Redesigning a minibinder against MraZ, one round of changes at a time

The target is the transcriptional regulator MraZ from a Coriobacteriia bacterium.

Target sequence: MLIGAYPMSVDAKARVTLPSAFRRQMDKTIVLVPFAGHVNGFTQQDFTTWLNGLFDHGEERFNPRDRRDAKLKSGILGAALEVDLDSAGRLALGKLDASKPGSRERLGLTADVVVVGQEDHFEVWNAQKWNAEQESFEEDIDSLLYGDEGAR

Starting binder: QNLSYEELLEYYRAARRRLNEVNEALDAAAEEGADEAEIEALQDKYEPLARLVNYFRQAMERAERAQ

This is the structural model for those sequences.
């Protein structure tokens, strides 16, 4: 299970070190998925499970669902990359730029980052964006847990 | 947190330089065919330095907002 937030840095060769706690739980091949303003990293099996879970609405499948689901799935799969960890446990984020120029700059993954566990995968965030999200979470925790009507 | 933004920036830059040196050492070790234990020892140096870089960056941001 991947948990915790680990400050890291992208080096001059566009690589980021996985935390030792995560590297021990990952396969050599990592599926990288730029999605929702950061990059997600999975094992191949966990990626398949995660992707299928995005579209599992039980038995109620809608016509808008077919077009929207197909577009989302195609976009995710088309943006996904397989990257092997190097011998020092570093991810070559530069492959995002080889696939689509300017990707790391648009995502803010050129210098300081935070690698965050999300149980079945990890996320790589721009460090400033992550810190802002944590400050917002600390301000909003009661509303998120109890809702506005349940807040004391 | 009596340090100025400029003083914090100096510490941040020093921590980043040290981190870059560890990455260069990792590259050299990999090129020389270093074993797993040697690589892991260098990785163990990386994570504390990365936390230090993050600490000073956040301190700089707080100092900037307070100005």
């Amino acid at each position: 299970m991947l948990i915790g937030a680990y400050p890291m840095s992208v080096d001059a060769k566009a690589r980021v070190t996985l935390p030792s706690a995560f590297r021990r739980q990952m396969d050599k091949t990592i599926v990288l998925v730029p999605f929702a303003g950061h990059v997600n990293g999975f094992t191949q099996q966990d990626f398949t499970t995660w992707l299928n879970g995005l579209f599992d609405h039980g038995e109620e499948r809608f016509n808008p669902r077919d077009r929207r689901d197909a577009k989302l799935k195609s976009g995710i799969l088309g943006a996904a990359l397989e990257v092997d960890l190097d011998s020092a446990g570093r991810l070559a984020l530069g492959k995002l730029d080889a696939s689509k120029p300017g990707s790391r700059e648009r995502l803010g993954l050129t210098a300081d980052v935070v690698v965050v566990g999300q149980e079945d995968h990890f996320e790589v965030w721009n460090a400033q964006k992550w810190n802002a999200e944590q400050e917002s979470f600390e301000e909003d925790i009661d509303s998120l847990l109890y809702g506005d009507e349940g807040a004391r | 947190q009596n340090l100025s933004y400029e003083e914090l920036l100096e510490y941040y830059r020093a921590a980043r330089r040290r981190l870059n040196e560890v990455n260069e050492a990792l590259d050299a070790a990999a090129e020389e065919g270093a074993d797993e234990a040697e690589i892991e020892a260098l990785q163990d140096k990386y994570e504390p330095l990365a936390r230090l870089v993050n600490y000073f960056r956040q301190a700089m941001e707080r100092a900037e907002r307070a100005q």

Every structure and every verdict on binding below was computed, not measured in a laboratory, and any of them could be wrong.

The first design made two changes to the starting binder: L to I at position 26 and R to Y at position 57. L26, on the binder's first helix, rested against the target's A88. R57, on the second helix, formed a salt bridge with the target's D112 and also touched A127. The pair was evaluated for its effect on binding to the target, and the predicted call was unfavorable, so the starting binder remained the running best. The model did not place either new side chain reliably, so there are no new contacts to compare. One plain loss is that Y carries no positive charge to pair with D112, but the two changes came together and neither can be blamed alone.

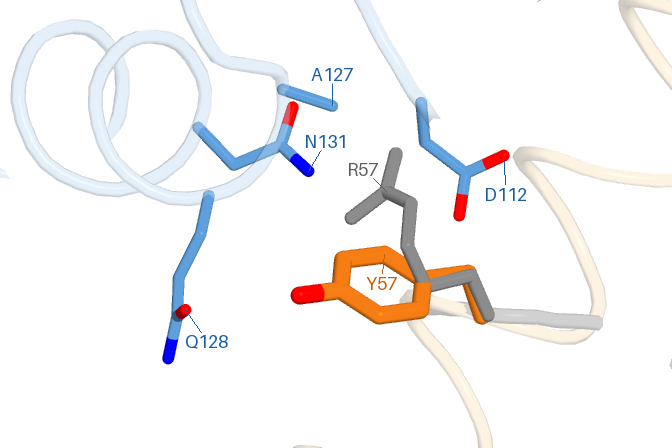
R to Y at position 57, with the old side chain in gray, the new one in orange and the target's D112, A127, Q128 and N131 in blue. Only one of the repeated predictions is pictured each time, with dashes for its possible hydrogen bonds; a bond that most other predictions lack is treated as absent in the text.

The second design changed Y to I at position 46, in the middle of the second helix. Y46 lay against the target's M8 and T17 and hydrogen-bonded to the backbone of S9. When I was introduced into the starting binder, predicted binding to the target improved by a wide margin, and this design became the running best. I46 kept only the contact with T17. Elsewhere on the binder, R16 now reached the target's A111, L26 reached R90 and E47 reached P19, while Q43 lost its hydrogen bond to R23. A greasy, uncharged side chain suits the spot beside T17 well enough, but the contacts don't explain so large a gain.

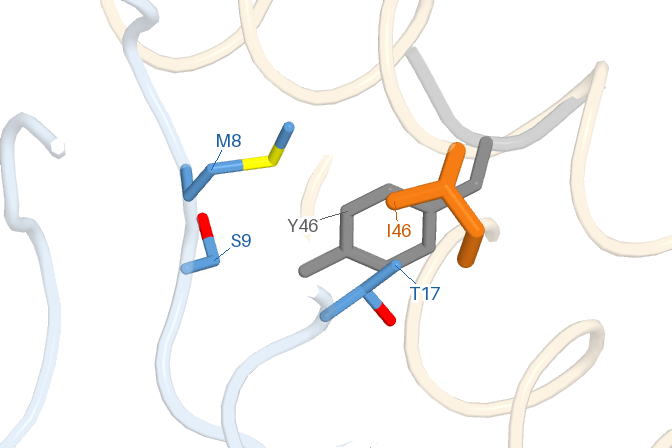
Y to I at position 46, shown with the target's M8, S9 and T17.

The third design combined N to I at position 20 with R to M at position 57. N20, on the first helix, had only slight contact with the target's D11 and A12. R57 still held its salt bridge to D112 and its contact with A127. Assessed together, the changes gave a binder predicted to underperform the running best, which stayed as it was. I20 had no lasting contact with the target. M57 touched D112, A127 and Q128 but could not form a salt bridge, and R16 exchanged its contact with A111 for a hydrogen bond to S9. The lost charge pairing may have cost something, as may placing a greasy residue at position 20, and this design cannot separate the two.

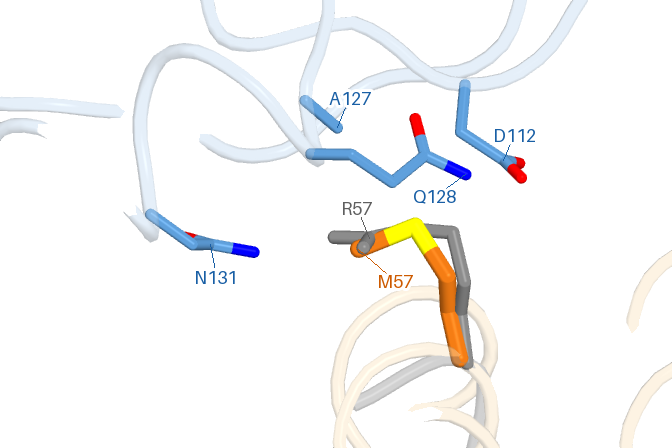
R to M at position 57, shown with the target's D112, A127, Q128 and N131.

The fourth design changed A to K at position 50, on the second helix, where the small A side chain sat against the target's M8. The K50 variant's engagement with the target likely faded, and by a large margin, so the change was dropped. The model gave no dependable placement for K50. A long, charged side chain is probably a poor replacement for a small one beside greasy M8.

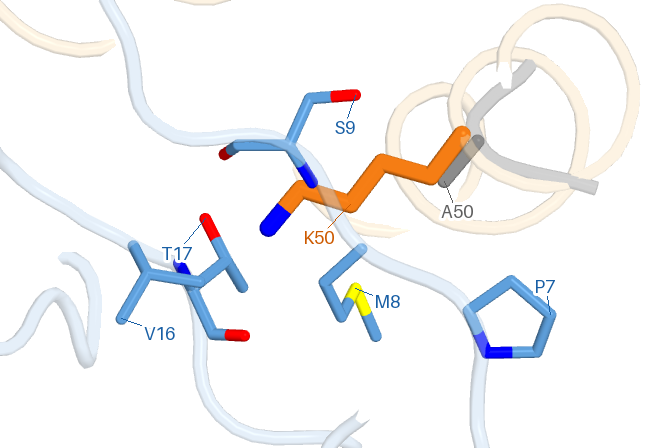
A to K at position 50, laid onto the earlier design's pose, with the target's P7, M8, S9, V16 and T17.

The fifth design changed L to W at position 26. In the running best, L26 touched the target's A88 and R90. The change was evaluated for its effect on binding to the target, and the predicted call was strongly unfavorable; L26 stayed. W26 still touched both A88 and R90, so the damage does not show at the residue itself. Nearby, though, Q43 lost its hydrogen bond to the backbone of A88, and E47 lost its contact with P19. The likely reason is bulk: W is much larger than L and may have disturbed its neighbors.

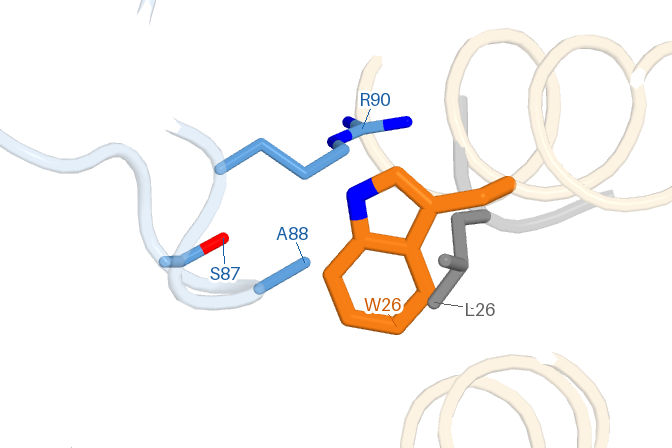
L to W at position 26, shown with the target's S87, A88 and R90.

The sixth design made two changes on the second helix, A to G at position 50 and N to Y at position 54. A50 sat against the target's M8, and N54 against P7. When both were introduced into the running best, predicted binding to the target improved, and the pair was carried forward. G50 was left with only a faint contact with P7. Y54 touched P7, V114 and A127 and hydrogen-bonded to N131, which Q58 now did too, while R57 kept its salt bridge to D112 but no longer lay against it. Y offers both a broad aromatic face and a polar group, which fits this mixed surface, though the two changes were not tested apart.

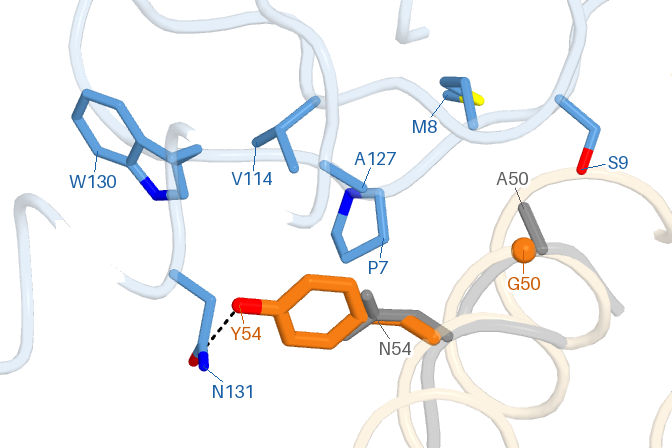
N to Y at position 54 and A to G at position 50, shown with the target's P7, M8, S9, V114, A127, W130 and N131.

The seventh design changed R to M at position 57, this time alone and with Y54 already in place. R57 held a salt bridge to the target's D112 and lay against Q128. Assessed on its own, M57 gave a binder predicted to outperform the running best, and it became the new one. M57 touched A127 and Q128, and E61, further along the helix, gained a hydrogen bond to N131. An uncharged, flexible side chain probably suits A127 here, enough to make up for the lost salt bridge. The same change had appeared earlier beside I20 and without Y54, so its value may depend on its surroundings.

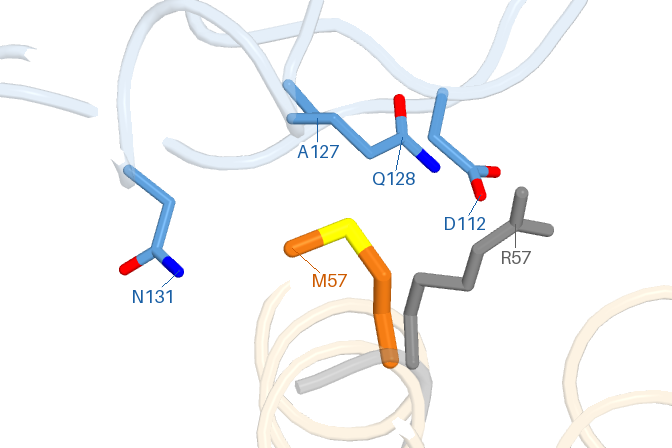
R to M at position 57, shown with the target's D112, A127, Q128 and N131.

The eighth design changed N to T at position 23, on the first helix. N23 touched the target's D11 and made two hydrogen bonds to R90, one from its side chain and one from its backbone. The T23 variant's engagement with the target likely faded badly, and N23 was kept. T23 still touched D11, but both bonds to R90 were gone. R16 also lost its hydrogen bonds to the backbones of V10 and A111, though it gained one to S9; L19 came to rest against S9, and Q43 bonded to R23. Losing the hold on R90 is the likeliest reason, since T is shorter than N and lacks its amide group.

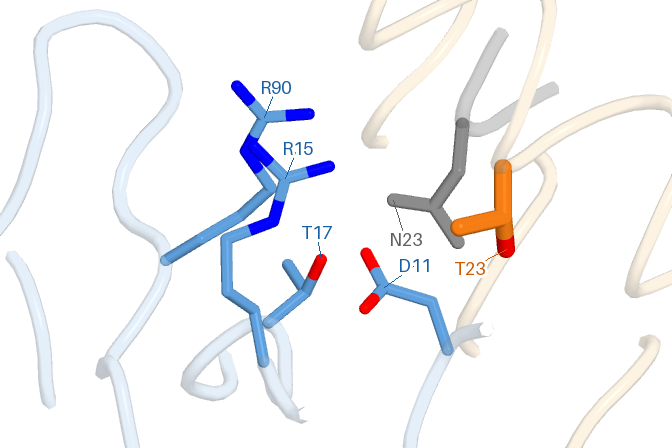
N to T at position 23, shown with the target's D11, R15, T17 and R90.

The ninth design changed R to K at position 16, on the first helix. R16 formed a salt bridge with the target's D112, hydrogen-bonded to the backbones of V10 and A111, and lay against A111. The change was evaluated for its effect on binding to the target, and the predicted call was neutral, so R16 stayed. K16 kept the salt bridge and gained a hydrogen bond to S9, but lost the contacts with V10 and A111. Q43 also gained a hydrogen bond to R23. The positive charge facing D112 survived, which may be what matters most here.

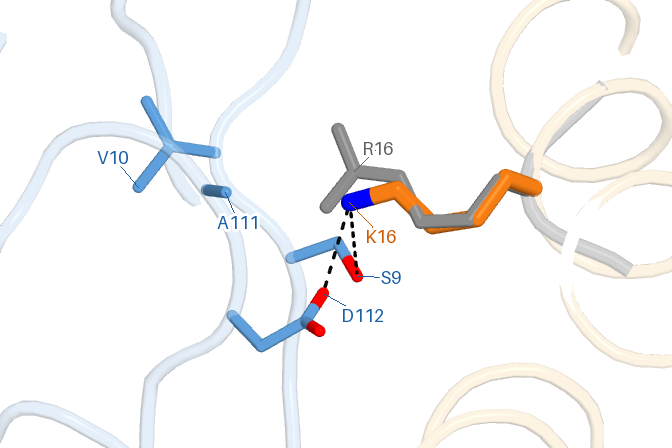
R to K at position 16, shown with the target's S9, V10, A111 and D112.

The tenth design changed R to K at position 65, near the end of the second helix, where R65 had only marginal contact with the target's E135. When K was introduced into the running best, predicted binding to the target held steady, and the change was not adopted. K65 had the same marginal contact. The swap preserved the positive charge at a position that seems to contribute little.

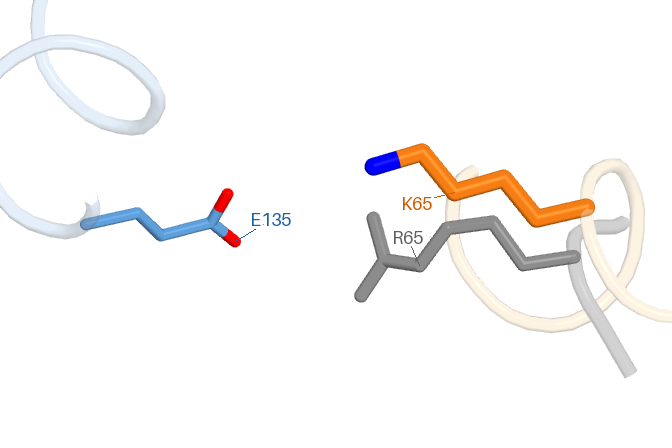
R to K at position 65, shown with the target's E135.

The eleventh design paired A to F at position 15 with R to K at position 16. A15, on the first helix, had no lasting contact with the target, while R16 had the contacts described above. Assessed together, the changes gave a binder predicted to perform like the running best, which stayed in place. F15 found no lasting contact either, and K16 again kept its salt bridge to D112 and bonded to S9. Since K16 alone had also come out neutral, F15 had no visible effect, probably because the position does not meet the target.

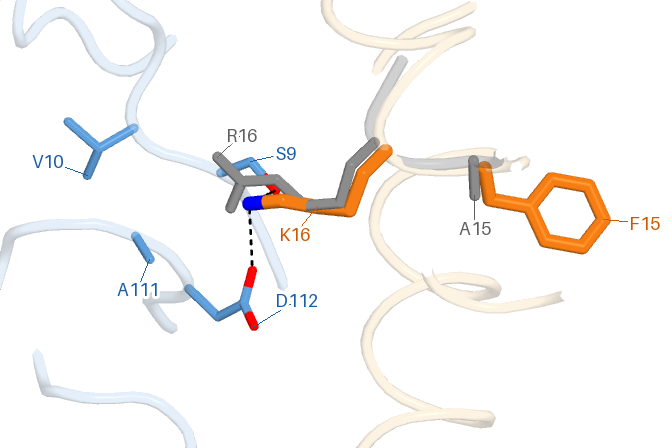
R to K at position 16 and A to F at position 15, shown with the target's S9, V10, A111 and D112.

The twelfth design changed G to V at position 50, where G50 had only a faint contact with the target's P7. The V50 variant's engagement with the target likely faded by a large margin, and G50 remained. V50 itself touched more of the target, meeting both P7 and M8, and new hydrogen bonds appeared from R16 to S9, N20 to the backbone of A12 and Y54 to the backbone of M8. But E47 lost its contacts with M8 and P19, and R16 its bond to the backbone of A111. The extra bulk may have pushed neighboring residues out of place, so more contact at one position did not mean a better design.

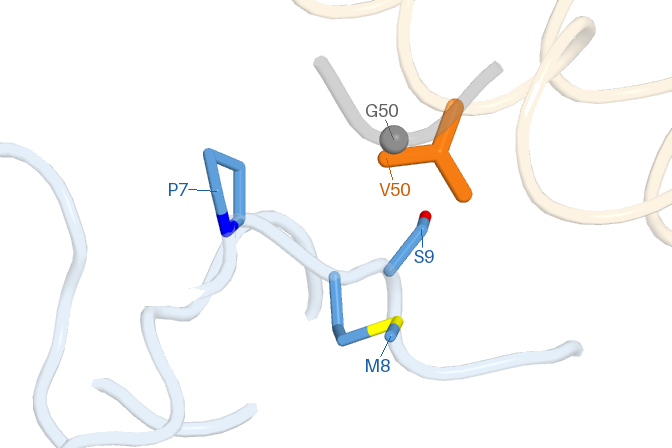
G to V at position 50, shown with the target's P7, M8 and S9.

The thirteenth design changed L to A at position 19, on the first helix, where L19 just grazed the target's S9. The change was evaluated for its effect on binding to the target, and the predicted call was unfavorable; L19 was kept. A19 had no lasting contact with the target. A smaller side chain gives up greasy surface, but so slight a lost contact only partly explains the result.

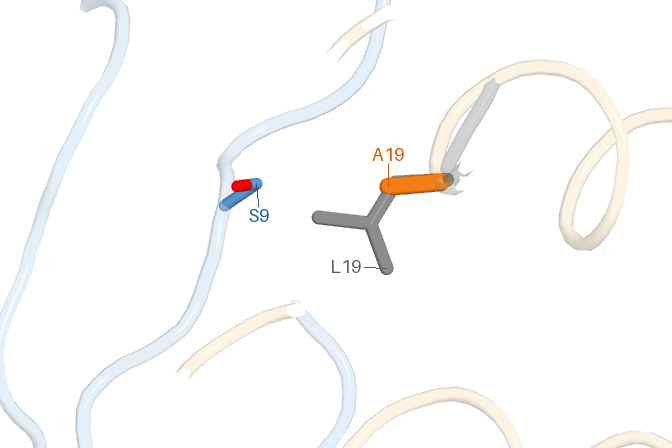
L to A at position 19, shown with the target's S9.

The fourteenth design combined N to T at position 23 with R to G at position 51. N23 held R90 and touched D11, as before, and R51, on the second helix, lay against the target's P7. When both were introduced into the running best, predicted binding to the target declined sharply, and neither was kept. T23 again touched D11 without bonding to R90, and G51 had only a trace of contact with P7. R16 also lost its contacts with V10 and A111. T23 alone had already done about as badly, so the loss of R90 is a sufficient explanation, and the effect of G51 remains unknown.

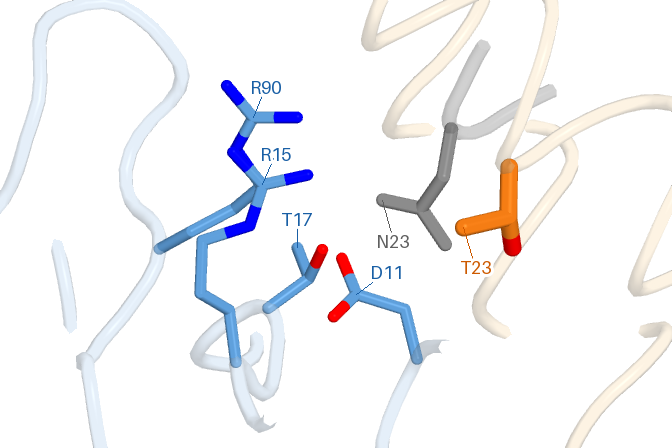
N to T at position 23, shown with the target's D11, R15, T17 and R90.

The fifteenth design changed Y to H at position 12, on the first helix, where Y12 hydrogen-bonded to the target's D112 and lay against it. Assessed on its own, H12 gave a binder predicted to perform like the running best, so Y12 stayed. H12 kept the hydrogen bond but not the broader contact, and R16 gained a bond to S9. Both side chains are aromatic and can hydrogen-bond, which may be why the swap made little difference.

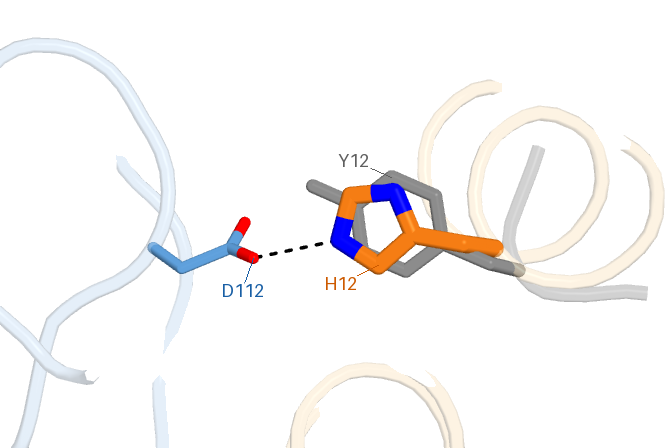
Y to H at position 12, shown with the target's D112.

The sixteenth design changed G to L at position 50 and Y to I at position 54. G50 had its faint contact with P7, while Y54 touched P7, V114 and A127 and hydrogen-bonded to N131. The double variant's engagement with the target likely faded severely, and the running best was unchanged. Neither new side chain could be placed with confidence. I cannot make a side-chain hydrogen bond to N131, and L adds bulk at position 50, but the two effects cannot be separated here.

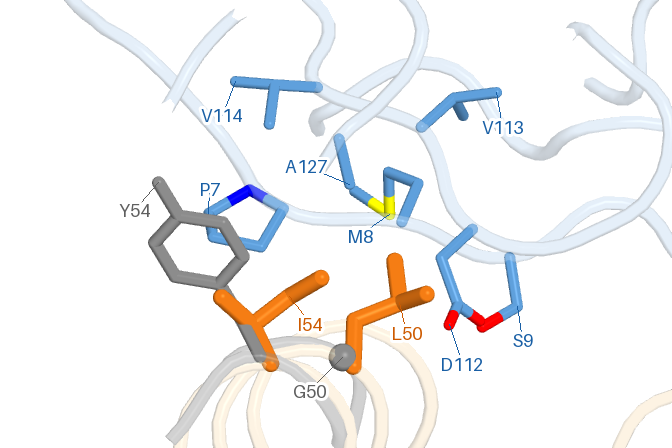
Y to I at position 54 and G to L at position 50, laid onto the earlier design's pose, with the target's P7, M8, S9, D112, V113, V114 and A127.

The seventeenth design changed M to H at position 57, where M57 touched the target's A127 and Q128. The change was evaluated for its effect on binding to the target, and the predicted call was unfavorable, so M57 stayed. H57 gained hydrogen bonds to D112 and Q128 and still touched Q128, but it lost A127, and E61 lost its bond to N131. A more polar side chain probably suits the surface at A127 less well, and the new hydrogen bonds did not make up for it.

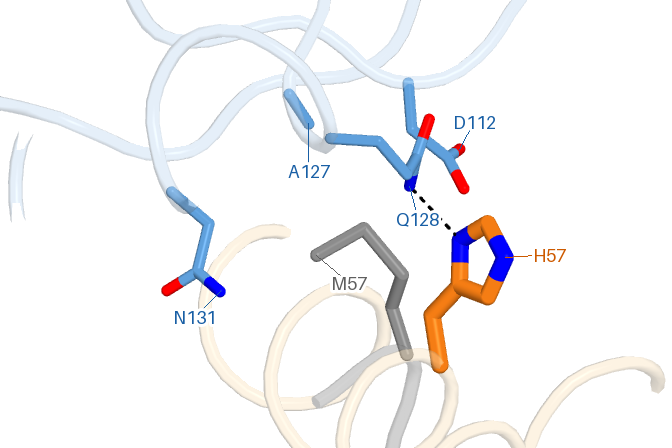
M to H at position 57, shown with the target's D112, A127, Q128 and N131.

That was the last design. The overall best was the seventh, which differs from the starting binder by I at 46, G at 50, Y at 54 and M at 57, and is predicted to bind far better than it.

Final binder: QNLSYEELLEYYRAARRRLNEVNEALDAAAEEGADEAEIEALQDKIEPLGRLVYYFMQAMERAERAQ

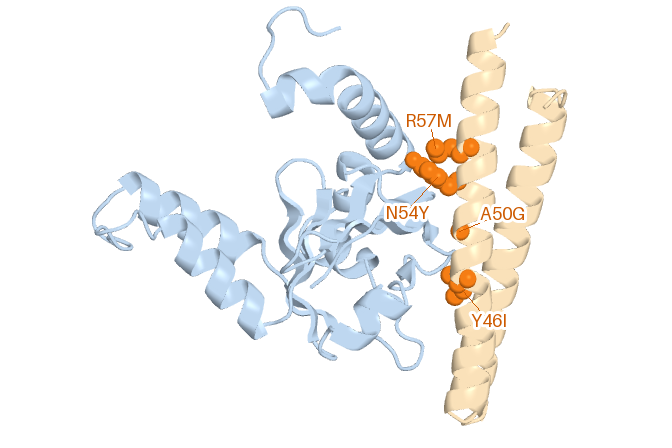
The whole final complex, with the target in pale blue, the binder in pale orange and the side chains that differ from the start as orange spheres.

What, then, does this target seem to want? On the binder's first helix, the predictions favor a positive charge at 16 to pair with the target's D112, and either R or K will do. Position 12 also faces D112, and Y and H served about equally. N at 23 looks most worth protecting, because both designs that lost its bonds to R90 fell far behind. L is favored at 26, where W was much worse; I was tried only alongside another change. L at 19 also seems worth keeping, though its contact is slight.

On the second helix, the predictions favor I over Y at 46, beside T17. Position 50 should stay very small: K and V were each far worse alone, and L failed in company. Y at 54 is promising for its contacts with P7, V114 and A127 and its bond to N131, but it was never tested apart from changes at 50. M at 57 is favored next to Y54, with R and H both predicted to be weaker there. Positions 15 and 65 appear to matter little. The broader caution is to avoid bulk where the helix runs close to the target, and not to judge a change by its own new contacts alone: W26 kept its contacts and V50 gained some, yet both were predicted to be much worse.